Engineer: The target is Cas2, a bacterial CRISPR-associated endoribonuclease.

Its sequence is: MRLMVFFDLPVNTKQRRKEYSRFRKSLINDGFMMLQYSVYVRLTRNHDDAQKHLRIVEANLPPAGSVRAMIVTEKQYTQMKLLCGAQMKDEHFLDTKDLLEI

The starting minibinder, 81 residues long, is: SEAREQLAAQALEDVMLIFRDENPEDQEDLIAVLSEVYNPEQKRIFLEFVARVRAARPEARSRGDLHDIAEEILEEILAAQ

What is the site like?

Analyst: It spans the target's helical residues K14, R17, Y20, S21, R24, K25 and I28, strand residues M33 to Q36, and loop residues V11, Y37 and S38. All structures and outcomes here are computed predictions, not experimental measurements.

Engineer: Call the best design so far the template, and let each mutation apply to it. What does L34->K do in the binder's second helix?

Analyst: It underperforms the starting design in silico. Neither version is placed reliably on the target, so contacts cannot explain why.

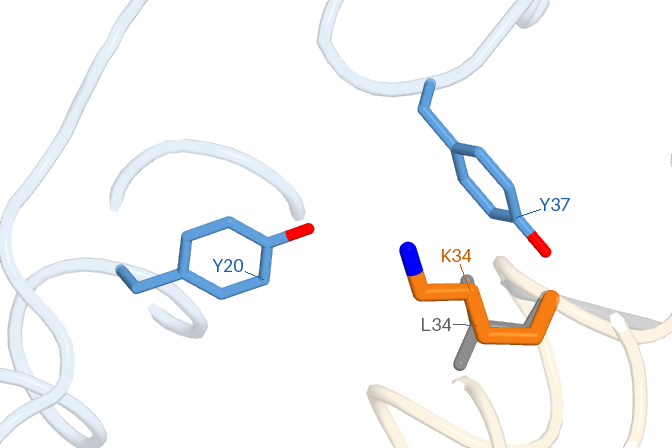
L34->K near target Y20 and Y37, with the old binder overlaid on the new pose, the old side chain gray, the new one orange and target residues blue. Only one of the repeated predictions is pictured each time, with dashes for its possible hydrogen bonds; some don't hold up in repeat predictions, and the text doesn't count them.

Engineer: And D26->G, in the same helix?

Analyst: That is predicted to be harmful. Again there is no trustworthy pose before or after. Glycine tends to destabilize helices, which may be the cost.

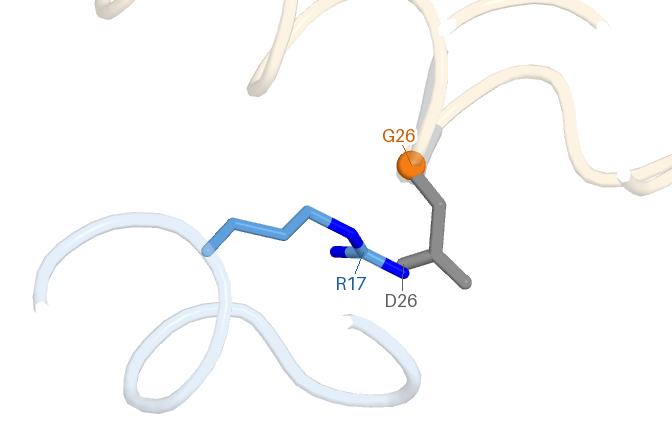
D26->G near target R17, with the old binder overlaid on the new pose.

Engineer: What about D26->Y?

Analyst: It is predicted to be harmless, ranking about level with the start, which remains the template. Placement is still uncertain, but tolerance of tyrosine suggests that glycine's problem is not simply the missing charge.

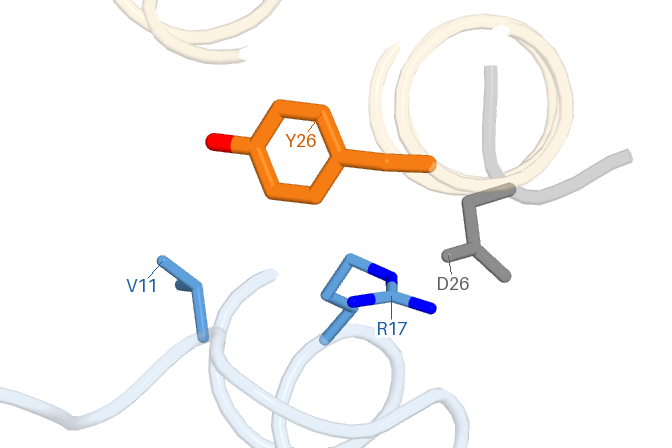
D26->Y near target V11 and R17.

Engineer: How does V37->L fare, further along that helix?

Analyst: It outperforms the start in silico and becomes the template. The valine design has no dependable placement, whereas L37 rests against target R24 and K25. Leucine's extra reach probably lets it meet the hydrocarbon stems of those basic side chains.

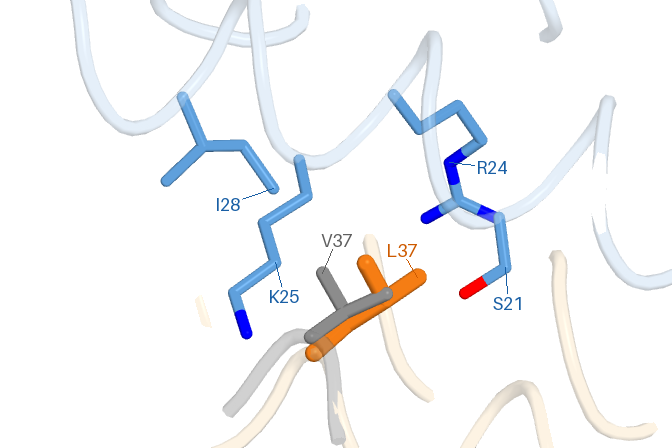
V37->L near target S21, R24, K25 and I28.

Engineer: What happens with D29->V, also in the second helix?

Analyst: The design underperforms badly in silico. Binder D29 lies against target K14 and R17 and forms a salt bridge with the arginine. With valine, the pose becomes uncertain, plausibly because a nonpolar group cannot pair with this positive patch.

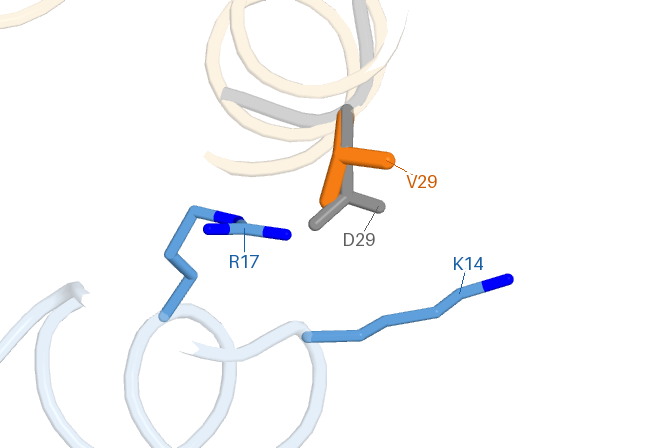
D29->V near target K14 and R17, with the variant overlaid on the earlier pose.

Engineer: And A9->L, in the first helix?

Analyst: This mutation is predicted to be helpful and is carried forward. Alanine only grazes target M34, while leucine nestles against M34 and Y37, apparently filling hydrophobic space. Elsewhere, binder Q6 gains contact with target M34, and binder E13 and H67 gain hydrogen bonds to target S38 and Y37, respectively. Binder E5 loses contact with target K89.

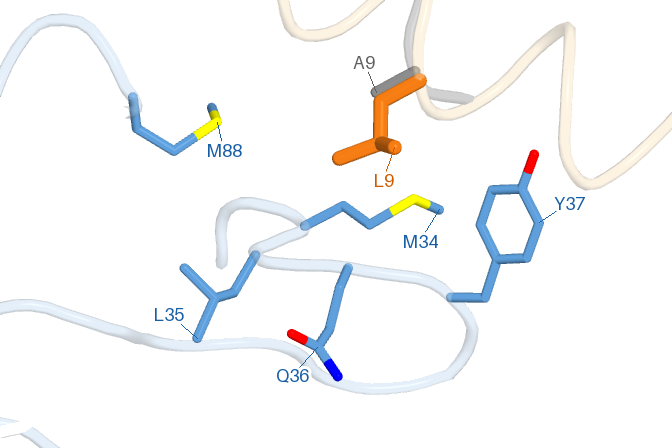
A9->L near target M34, L35, Q36, Y37 and M88.

Engineer: What does D14->E do in that helix?

Analyst: It is predicted to be very harmful. Binder D14 forms a salt bridge with target R24, and the glutamate design has no reliable placement. The charge is unchanged, so the likely problem is geometry: an extra methylene may put the carboxylate out of position.

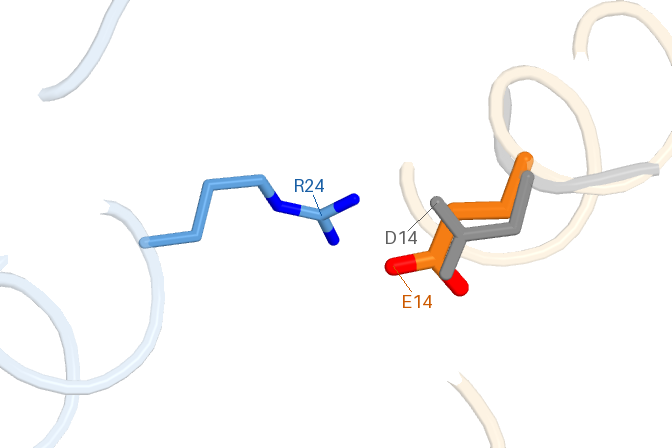
D14->E near target R24, with the variant overlaid on the earlier pose.

Engineer: How about E2->Y, near the binder's amino terminus?

Analyst: The design outperforms the template in silico and replaces it. Both side chains contact target M33, and the pose shifts. An uncharged residue may be a better neighbor for methionine, though the contacts alone do not settle that.

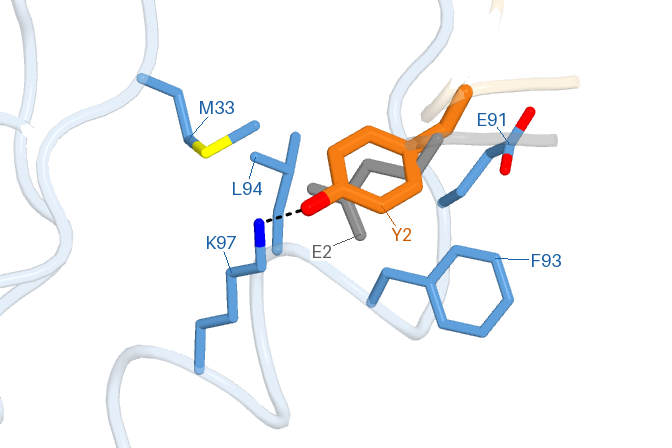
E2->Y near target M33, E91, F93, L94 and K97.

Engineer: And Y2->Q at the same position?

Analyst: Glutamine is predicted to be harmless, with no clear gain, so the template keeps tyrosine. The pose shifts, but contact with target M33 persists. This suggests that shedding glutamate's charge matters more than adding an aromatic ring.

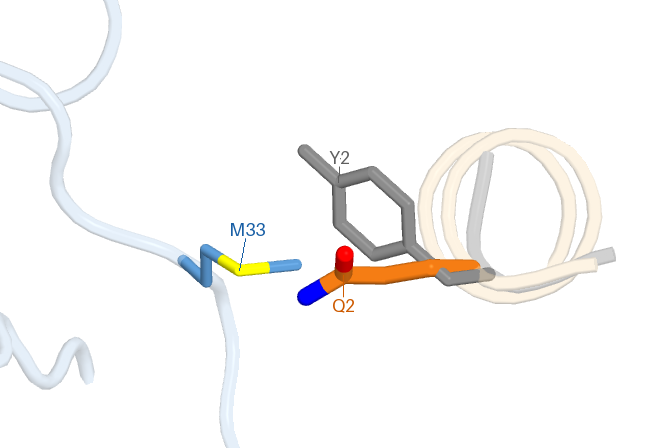
Y2->Q near target M33, with the old binder overlaid on the new pose.

Engineer: What does D14->E do now that the template carries Y2?

Analyst: It again underperforms by a wide margin in silico. Aspartate pairs with target R24, while glutamate leaves the pose unresolved. The apparent preference for the shorter acid holds in both backgrounds.

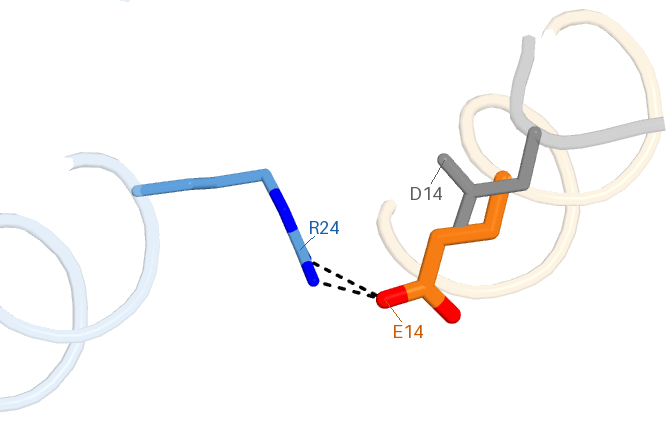
D14->E near target R24.

Engineer: Back in the second helix, what about D29->G?

Analyst: That is predicted to be strongly harmful. It removes the side chain that touches target K14 and forms a salt bridge with R17, and no dependable pose remains. Glycine may also loosen the helix, but the similar result with valine points to the lost carboxylate as a shared cause.

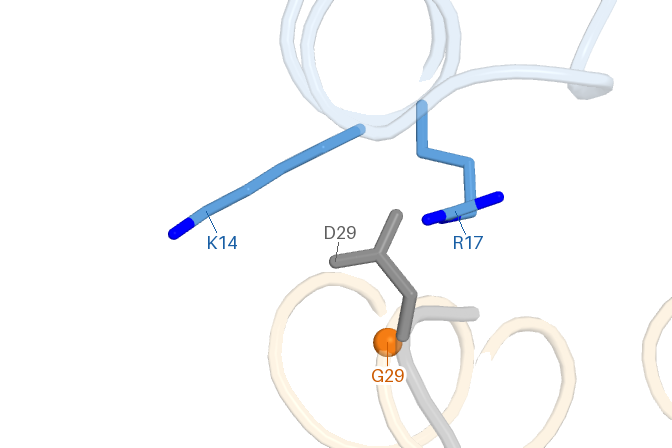
D29->G near target K14 and R17.

Engineer: And V33->H, one turn along?

Analyst: In silico, it severely underperforms the template. Binder V33 sits against target R17 and S21, with a hydrogen bond from its backbone to S21. Histidine instead contacts target R17 and K18 in a shifted pose. Its larger, polar ring probably prevents the close approach to the serine.

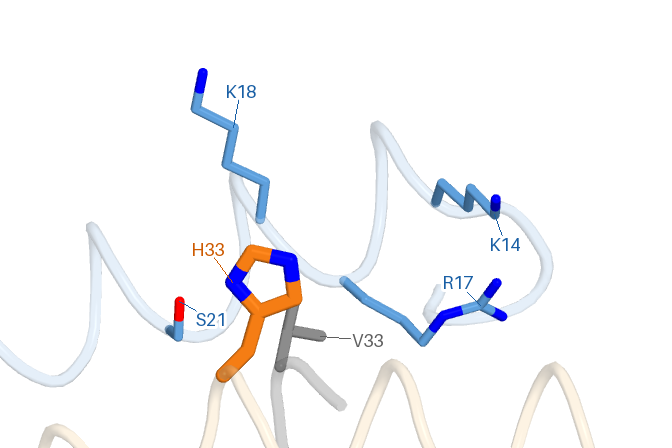
V33->H near target K14, R17, K18 and S21.

Engineer: What does D21->L do, in the loop between those helices?

Analyst: It is predicted to be helpful and joins the template. Aspartate has no consistent target contact, while leucine brushes target V11 and R17 as the pose shifts. A little hydrophobic contact may contribute, but so light a touch does not fully explain the gain.

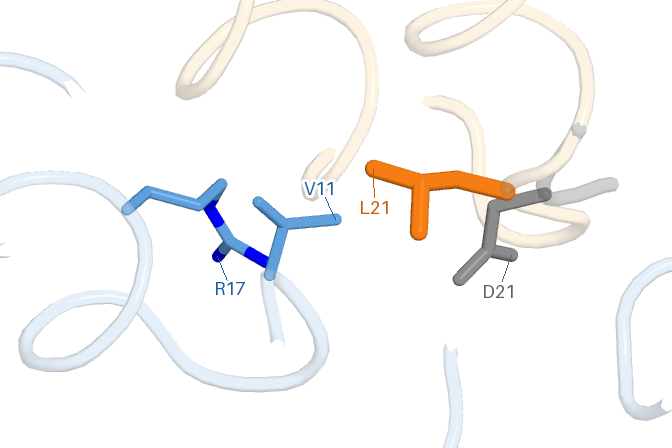
D21->L near target V11 and R17, with the old binder overlaid on the new pose.

Engineer: How does L30->D fare in the second helix?

Analyst: It underperforms heavily in silico. Leucine lies against target R17, and aspartate keeps that contact and adds a salt bridge, but the pose shifts. Binder E13 gains a hydrogen bond to target Y20, while binder L21 and V33 settle against target R17 and K18, respectively. Meanwhile, binder L12 loses target Y37, and E13 loses both its contact with target M34 and its hydrogen bond to the target's S38 backbone. The new charge pair seemingly cannot repay those losses along the first helix.

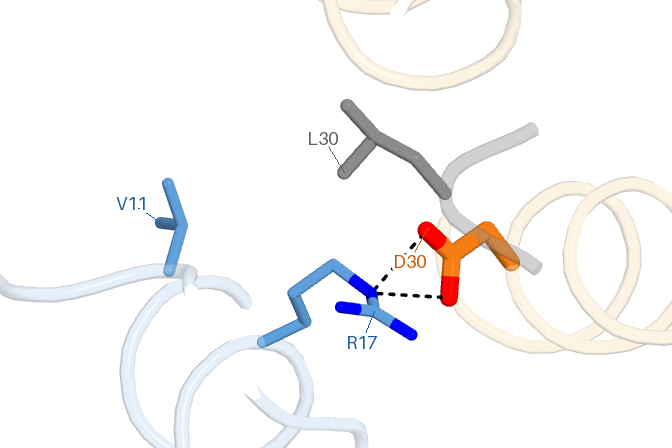
L30->D near target V11 and R17.

Engineer: What about L21->R in the loop?

Analyst: Arginine is predicted to be very harmful there. Leucine lightly touches target V11 and R17, whereas arginine only skims V11, and binder L12 and H67 no longer rest against target Y37. Repulsion from target R17 may contribute. Since leucine also ranks above aspartate, this position seems to prefer a nonpolar side chain to either charge.

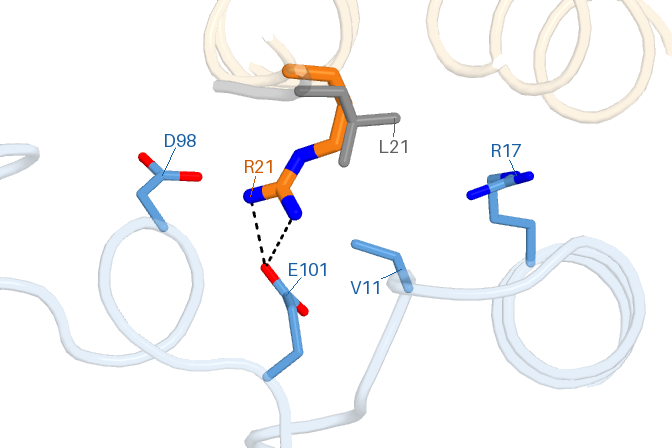
L21->R near target V11, R17, D98 and E101.

Engineer: And L37->Q in the second helix?

Analyst: The design greatly underperforms the template in silico. Leucine leans on target R24 and K25. Glutamine instead contacts target S21 and makes hydrogen bonds to its backbone and side chain, and to R24. In the shifted pose, binder Q10 touches target R24 and binder E13 forms a salt bridge with it. However, binder V33 loses its contacts with target R17 and S21, including the backbone hydrogen bond. The added polar interactions appear to come at the expense of the helix's snug fit.

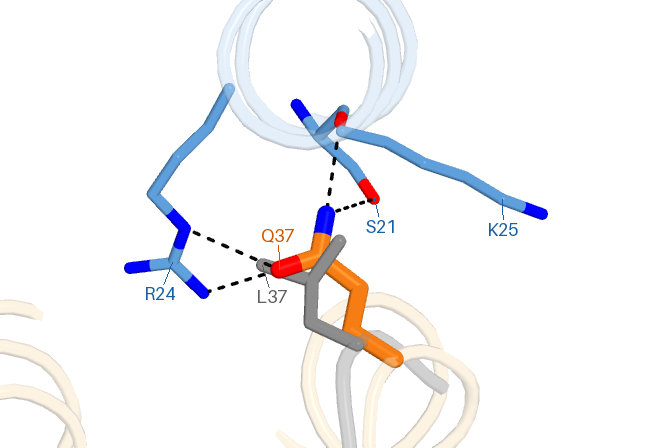
L37->Q near target S21, R24 and K25.

Engineer: Which design ranks best overall?

Analyst: The one combining E2->Y, A9->L, D21->L and V37->L. It far outperforms the start in silico, and its interface is predicted with confidence.

Its sequence is: SYAREQLALQALEDVMLIFRLENPEDQEDLIAVLSELYNPEQKRIFLEFVARVRAARPEARSRGDLHDIAEEILEEILAAQ

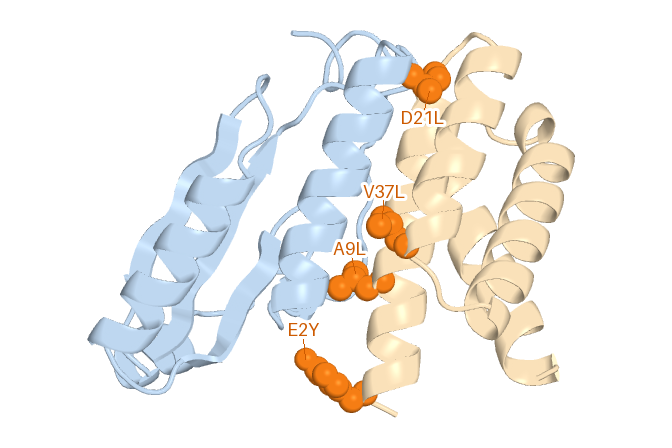
The whole final complex, with the target pale blue, the binder pale orange and side chains that differ from the start as orange spheres.

Engineer: So what does this target want from a binder?

Analyst: The predictions favor precisely placed acids alongside nonpolar contact. Against the target's basic helix, they favor aspartate at binder positions 14 and 29, paired with target R24 and R17, respectively. Beside these, they favor leucine at 30 and 37 and a compact valine at 33. Binder D26 also pairs with target R17, while binder L17 and L34 cover target Y20.

Across the target's strand and loops, they favor leucine at binder position 9, against target M34 and Y37, supported by binder L12 and hydrogen bonds from binder Q6, E13 and H67. An uncharged residue suits binder position 2, and leucine suits 21.

They disfavor lengthening binder D14, removing the acid at 29, glycine at 26, histidine at 33, lysine at 34 and charge at 21. They also disfavor trading L30 or L37 for a polar side chain, even one that gains a salt bridge or hydrogen bonds.